Engineer: The target is the bacterial sulfur reduction protein DsrE, or possibly one domain of it: MNIEKVAFIVNETENCWQALRSAFGCMVDNLWCGVFFVGCNIEIHYSQLSEEEFREHLESFAVDFEAEIYTNVKADADKYDHVKYLSLEDMIPKIRTYQLIVPF

The starting nanobody is: QWQLVESGGGLVQAGGSLRLSCTASGFTVSEYNVGWYRQTAGNEREWVAFITPRGVILYADSVKGRFTISRDNAKNTVYLQMNSLKPEDTAVYYCATTEGRSGPNFAYWGQGTPVTVSS

Structure prediction before any mutation:
């Protein structure tokens, strides 16, 4: 049985935490996940977590579950470890490596 | 030689509490993603909670606020404290770890510990 790869596309700041939680939900069912923040800021107050807790969640995504996290907002990639910058143009081929695309 | 052993299951009245234990041998449990799952007869396993090496914890919505996962590294054990139990929580409970120290592939499973919650 092949492992499936799922991409979560987030284009509204208020959905950041919900998208990350949904990615966790897929990974507990043995799916590999990528989260792509497109044209929106990553905002921690929607998560109801402290900044330290949010950073720990991002690190667990990237390191413990090997999830990929991308943004086209350079400031967020600079602010958060494990969040990588990609231009929108470079995101497209990266998203295409995923089998299922889920918008948020 | 890798082994996960669940314990602490049993019969309990609705509203009661149980603490399940998942003790690992042959490896260091804090280095792996560890999940609790449960299964009723004739149904697929349902994820309940996990804890990551970094200590990040997440719960299924059906148990959030009632169940607490924790880890005691000295005892190489992960716990599931189950409070305010309901008959719907009746299941065989399994702990599982990922195949590697990272990634989502939960491939190693204990034998399970049965929990029955009566009305």
């Amino acid at each position: 049985m092949n492992i499936e790869k799922v991409a979560f596309i987030v284009n509204e700041t208020e959905n950041c935490w919900q998208a990350l939680r949904s990615a966790f939900g897929c990974m507990v069912d043995n799916l590999w996940c990528g989260v792509f923040f497109v044209g929106c800021n990553i905002e921690i107050h929607y998560s109801q977590l402290s900044e330290e807790e949010f950073r720990e969640h991002l690190e667990s995504f990237a390191v413990d579950f090997e999830a990929e996290i991308y943004t086209n907002v350079k400031a967020d990639a600079d602010k958060y470890d494990h969040v990588k910058y990609l231009s929108l143009e470079d995101m497209i081929p990266k998203i295409r490596t995923y089998q299922l695309i889920v918008p948020f | 030689q890798w082994q996960l052993v669940e314990s602490g299951g049993g019969l309990v009245q609705a509203g009661g509490s149980l603490r399940l234990s998942c003790t690992a041998s042959g490896f260091t449990v804090s280095e792996y993603n560890v999940g609790w799952y449960r299964q009723t007869a004739g149904n697929e396993r349902e994820w309940v909670a996990f804890i990551t090496p970094r200590g990040v914890i997440l719960y299924a919505d059906s148990v959030k606020g009632r169940f607490t996962i924790s880890r005691d590294n000295a005892k190489n054990t992960v716990y599931l404290q189950m409070n305010s139990l309901k008959p719907e929580d009746t299941a065989v409970y399994y702990c599982a770890t990922t195949e590697g120290r990272s990634g989502p592939n939960f491939a190693y499973w204990g034998q399970g510990t049965p929990v029955t919650v009566s009305s």

Where does it sit?

Analyst: All structures and binding effects here are computed predictions rather than measurements. Numbering runs sequentially along each chain, not by an antibody scheme. The nanobody's CDR2 and framework cover a helical surface where hydrophobic target residues F24, V28 and F65 lie near acidic E59 and D64. CDR3 reaches the target's loop residues N30, L31 and E66 and its strand residue W32.

Engineer: With that design as the baseline, what does N33E/R54K do?

Analyst: In CDR1, N33 hydrogen-bonds to the backbone of target D64 and touches F65. In CDR2, R54 forms salt bridges with target E59 and D64. The mutant is predicted to be strongly deleterious and has no reliable pose. Glutamate may be repelled by D64, and lysine may bridge the two acids less well.

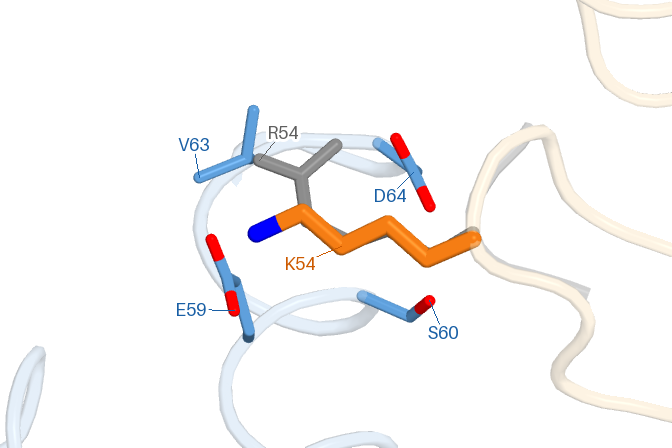
R54K is overlaid on the baseline pose near target E59, S60, V63 and D64, with the old side chain gray, the new one orange and target residues blue. Each close-up shows one of several predicted models, with close polar atoms joined by dashes; a bond that most other predictions lack is treated as absent in the text.

Engineer: What about S102G/P104L in CDR3?

Analyst: S102 hydrogen-bonds to target E66, while P104 nestles against target M27, N30, L31 and W32. The predicted loss is large. No clear placement emerges, but adding glycine while removing proline could loosen the loop.

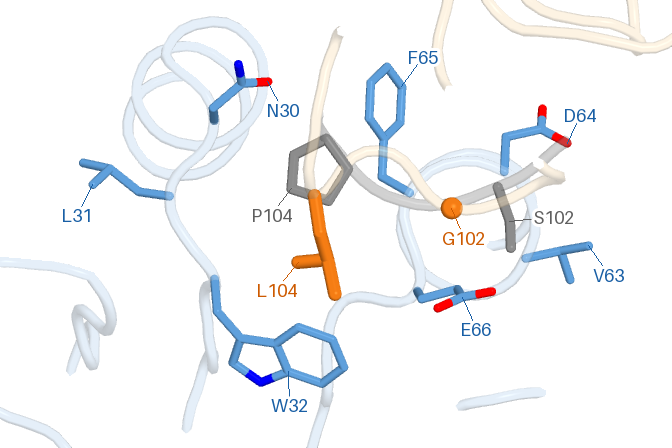
S102G and P104L are shown with target N30, L31, W32, D64 and E66.

Engineer: And T52H/L58W in CDR2?

Analyst: T52 hydrogen-bonds to target S60 and D64, and L58 rests on target F24. The pair is predicted to diminish binding sharply. The new contacts are uncertain, though either larger ring might crowd the helices.

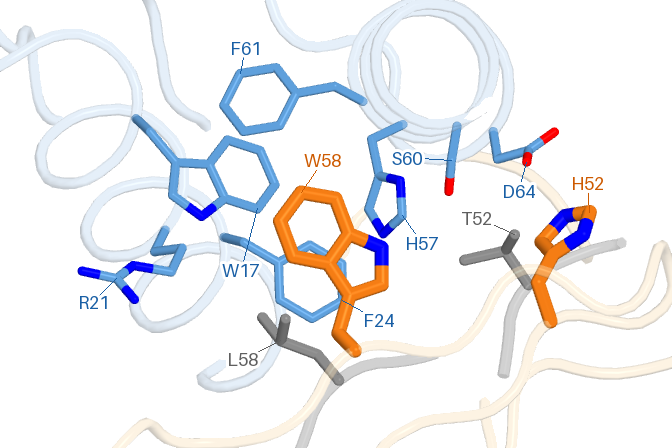
T52H and L58W appear near target F24, H57, S60, F61 and D64.

Engineer: How does F50W/V56Q fare?

Analyst: In CDR2, F50 touches target F24, V28 and F65, and V56 lies against target E56, H57 and S60. This is a predicted loss, without a dependable pose. Tryptophan may be too bulky, or glutamine may pack less neatly than valine.

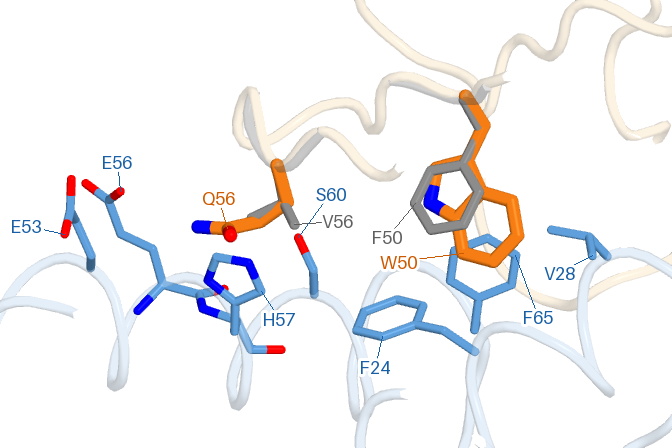
F50W and V56Q are overlaid on the baseline pose beside target F24, V28, E56, H57, S60 and F65.

Engineer: What happens with N33H/N105R?

Analyst: N33 bonds to the target's D64 backbone, and N105 in CDR3 hydrogen-bonds to target N30. The mutant is predicted to be strongly deleterious. It cannot be placed with confidence, so contacts don't explain the loss.

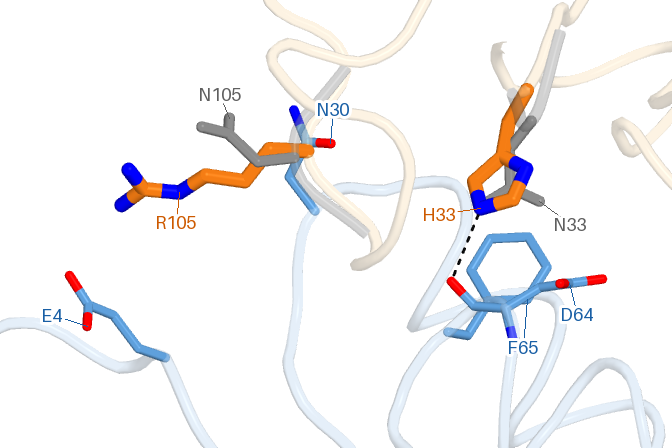
N33H and N105R are drawn with target E4, N30, D64 and F65.

Engineer: And V29A/N105R?

Analyst: V29 in CDR1 has no lasting target contact, while N105 has its bond to target N30. This is predicted to be neutral, so the baseline stays. R105 forms a salt bridge with target E4 and leans on W32, perhaps offsetting the lost bond. That tolerance points to N33H as the likelier problem in the previous mutant.

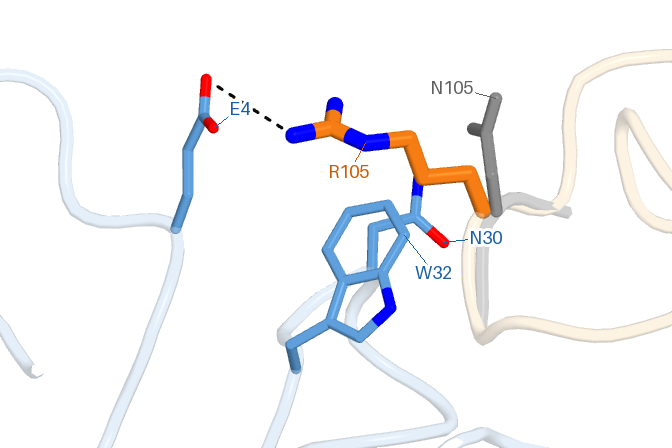
N105R is shown beside target E4, N30 and W32.

Engineer: What does N33L/L58I do?

Analyst: N33 touches target D64 and F65 and makes its backbone bond, and L58 touches target F24. The mutant is predicted to boost binding and becomes the baseline. L33 keeps both neighbors without the bond, and I58 adds target H57. Binder W47 now reaches target F24, and binder P104 replaces F50 in touching target F65, although T52 loses its hydrogen bonds. Better nonpolar packing may outweigh the lost bonds, but neither edit can be credited alone.

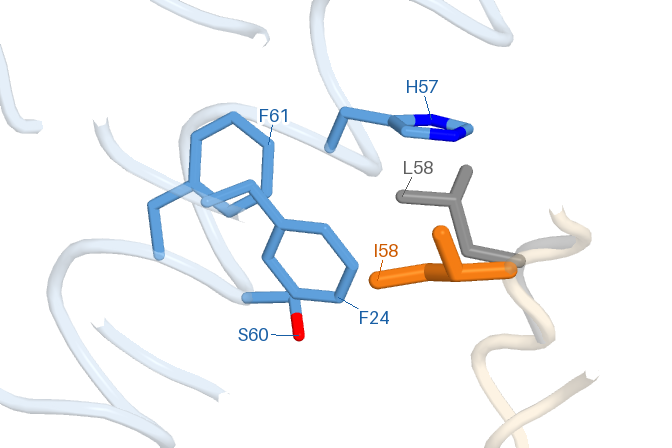
L58I appears with target F24, H57, S60 and F61, with the old binder overlaid on the new pose.

Engineer: From there, what about P104V/N105G?

Analyst: P104 contacts target M27, N30, L31, W32 and F65, while N105 only grazes target N30. A large loss is predicted, with no trustworthy pose. Both edits free the backbone, which may cost CDR3 its shape.

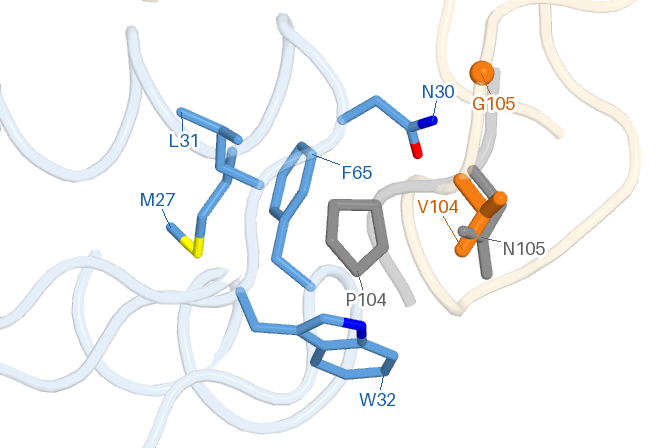
P104V and N105G are shown among target M27, N30, L31, W32 and F65.

Engineer: And F50I/I58Y?

Analyst: F50 lies against target F24 and V28, and I58 against target F24 and H57. This is predicted to be beneficial, and both edits join L33 in the baseline. I50 keeps only V28, while Y58 touches target F24, H57 and F61 and hydrogen-bonds to H57 and S60. Binder T52 regains its bond to target D64. Tyrosine plausibly suits this partly aromatic, partly polar patch, and the smaller I50 may make room for it.

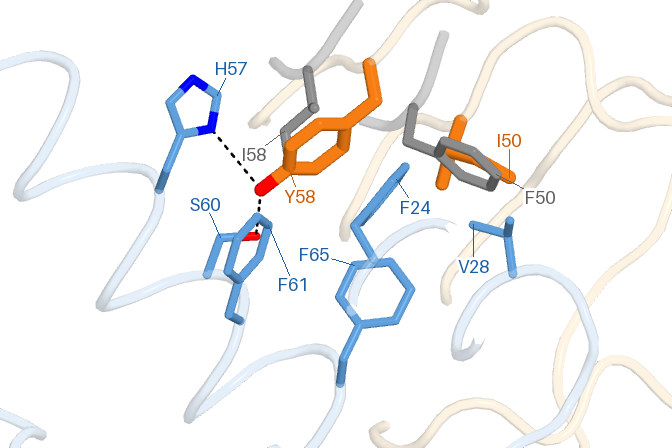
F50I and I58Y are drawn with target F24, V28, H57, S60, F61 and F65.

Engineer: How does G103W/P104M compare?

Analyst: G103 shares a backbone-to-backbone hydrogen bond with target D64, and P104 sits against target M27, N30, L31 and W32. The mutant is predicted to diminish binding greatly. W103 reaches target W32 but loses the backbone bond, M104 makes only glancing contacts, and binder S102 loses its bond to target E66. The larger side chains probably displace the turn.

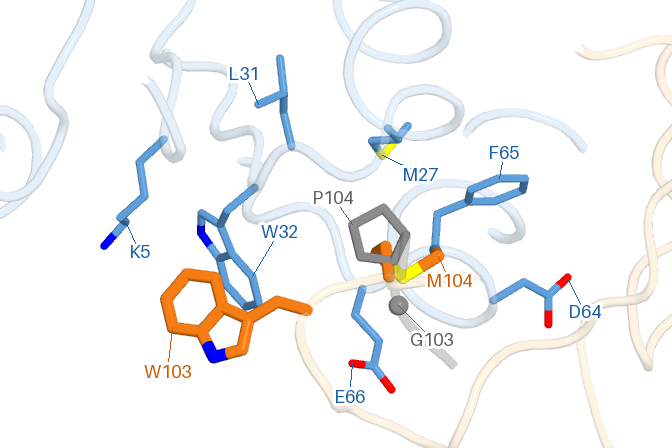
G103W and P104M appear near target M27, L31, W32, D64, F65 and E66.

Engineer: What about S102G/N105R?

Analyst: S102 touches target D64 and bonds to E66, and N105 brushes target N30. The result is a predicted loss. R105 again finds target E4 and W32, but G102 hardly reaches its neighbors, and framework D61 loses its salt bridge to target R21. Since N105R is tolerated in an earlier mutant, the missing serine hydroxyl is the likelier cause.

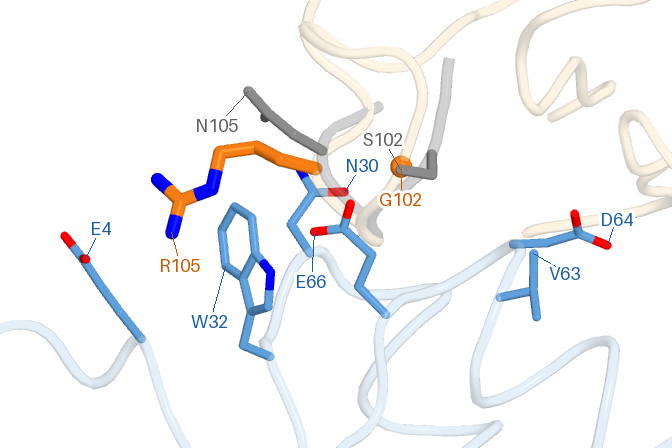
S102G and N105R are shown with target E4, N30, W32, D64 and E66.

Engineer: And R54Y/S102K?

Analyst: R54 forms a salt bridge with target E59 and touches D64, while S102 bonds to target E66. This is predicted to be deleterious. Y54 merely rests on E59, K102 touches target V63 and E66 without a salt bridge, and binder T52 lets go of D64. A positive charge at 102 apparently cannot replace these specific polar contacts.

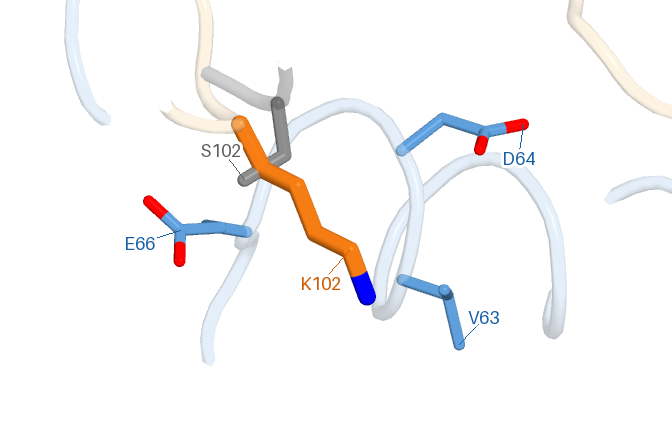
S102K is drawn beside target V63, D64 and E66.

Engineer: What does Y58F/P104T do?

Analyst: Y58 hydrogen-bonds to target H57 and S60, and P104 touches target M27, N30, L31 and W32. The predicted loss is large. F58 packs broadly but makes neither bond, and T104 trades target W32 for F65. The missing hydroxyl and the missing proline ring could both contribute.

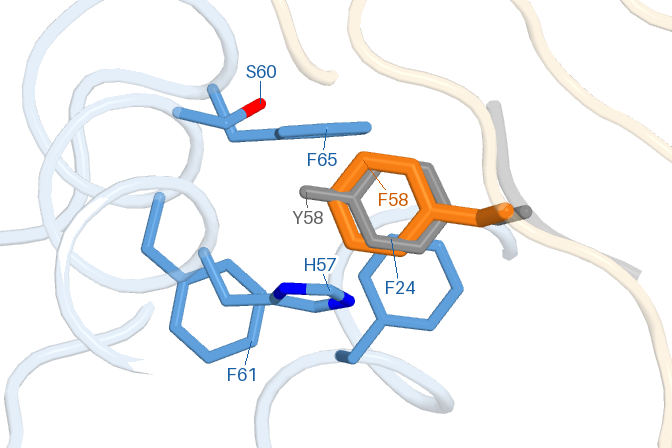
Y58F is shown with target F24, H57, S60, F61 and F65.

Engineer: How about S102Y/G103F?

Analyst: S102 bonds to target E66, and G103 to the target's D64 backbone. The pair is predicted to be strongly deleterious. Y102 scarcely meets E66, while F103 lies on target N30 and W32 and its backbone bonds to E66 instead of D64. The turn seems to shift to accommodate the rings.

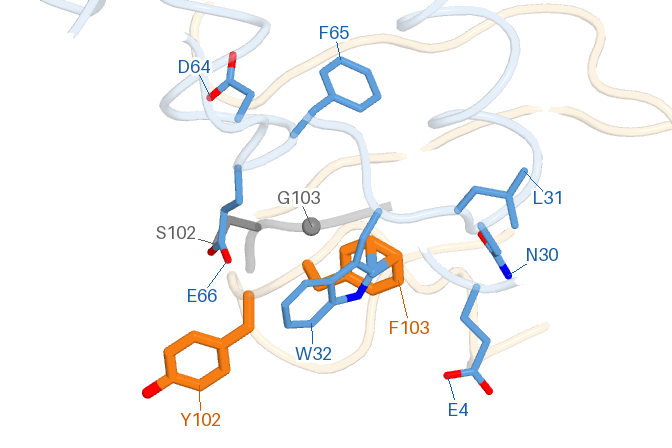
S102Y and G103F appear among target N30, W32, D64, F65 and E66.

Engineer: And N105Q/F106M?

Analyst: N105 skims target N30, to which the F106 backbone hydrogen-bonds. This is predicted to diminish binding sharply. Yet M106 keeps that bond, and Q105 adds one to the N30 backbone and touches target W32. Binder D61 loses its salt bridge to target R21, but the contacts don't readily explain so large a loss.

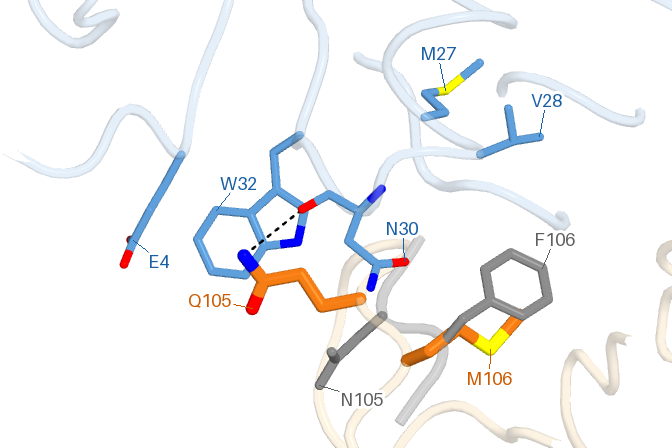
N105Q and F106M are drawn near target M27, V28, N30 and W32.

Engineer: What happens with Y58F/N105L?

Analyst: Y58 bonds to target H57 and S60, and N105 has only faint contact with target N30. A loss is predicted. F58 and L105 both touch target F65, but the tyrosine's bonds vanish, and binder R101 takes over from S102 at target E66. Both mutants containing Y58F fall behind, which suggests the hydroxyl matters, though neither isolates it.

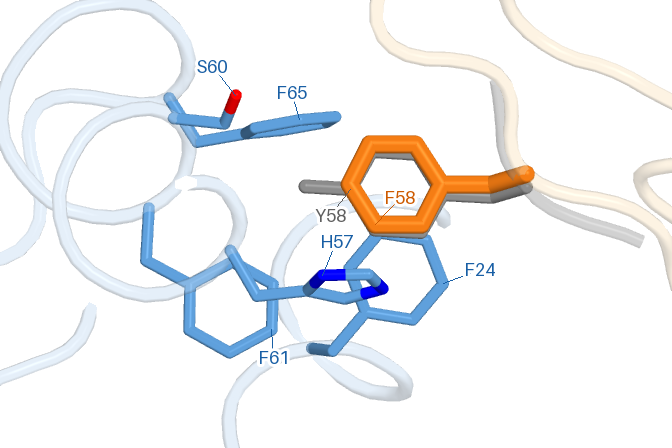
Y58F appears beside target F24, H57, S60, F61 and F65.

Engineer: And L33N/S102G?

Analyst: L33 rests on target F65, and S102 touches target D64 and bonds to E66. The mutant is predicted to be deleterious. N33 recovers its bond to the D64 backbone, but G102 loses the E66 bond, and binder Y58 loses its bond to target H57. The restored bond seems insufficient to compensate, though either edit could be responsible.

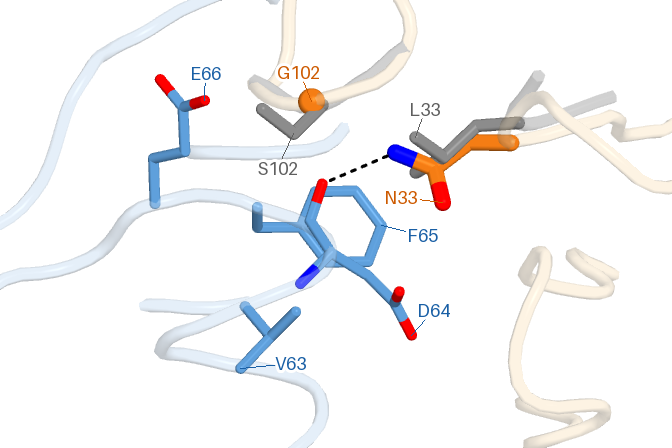
L33N and S102G are shown with target V63, D64, F65 and E66.

Engineer: What does T52Y/G103N do?

Analyst: T52 lies against target D64 and hydrogen-bonds to it, while G103 bonds to the same residue backbone to backbone. A large loss is predicted, and the mutant cannot be placed reliably. Tyrosine may crowd the helix, or a side chain at 103 may distort the turn, and either could disturb the hold on D64.

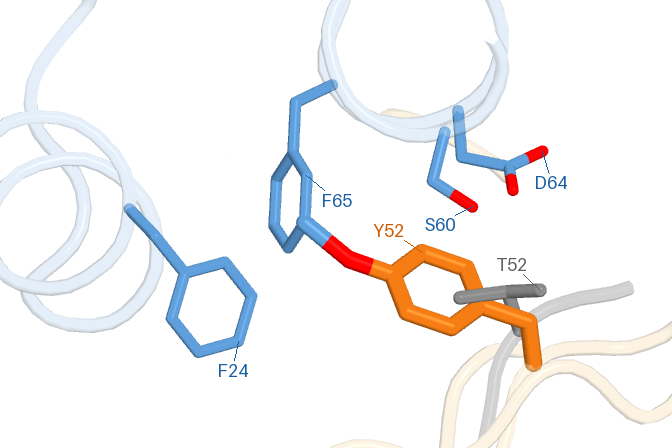
T52Y is drawn near target F24, S60, D64 and F65.

Engineer: Which design is best overall?

Analyst: The N33L/F50I/L58Y mutant, a large predicted gain over the start, with an interface modelled at moderate confidence: QWQLVESGGGLVQAGGSLRLSCTASGFTVSEYLVGWYRQTAGNEREWVAIITPRGVIYYADSVKGRFTISRDNAKNTVYLQMNSLKPEDTAVYYCATTEGRSGPNFAYWGQGTPVTVSS

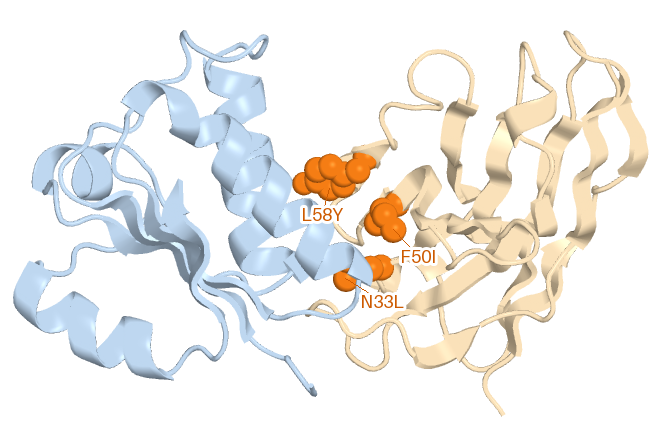
The whole final complex has the target in pale blue and the binder in pale orange, with side chains that differ from the start as orange spheres.

Engineer: So what does this target want from a binder?

Analyst: The predictions favor moderately sized hydrophobic side chains against the helices, with binder L33 on target F65 and binder I50 on target V28. At 58 they favor tyrosine, which packs with target F24 and F61 and hydrogen-bonds to H57 and S60. The acidic edge suits binder T52 and S102 as small hydroxyl partners for target D64 and E66, and binder R54 as a countercharge for target E59.

In CDR3, they favor keeping G103 against the target's D64 backbone, P104 against target M27, N30, L31 and W32, and F106 beside target N30. Framework Y37, W47 and D61 also contact the target, though no edit tests them.

Because the edits come in pairs, these preferences are inferences. The predictions argue against glutamate or histidine at 33, bulky rings at 52 and 103, removing the hydroxyl at 58 or 102, and above all replacing G103 or P104, since every mutant that does so is a large predicted loss.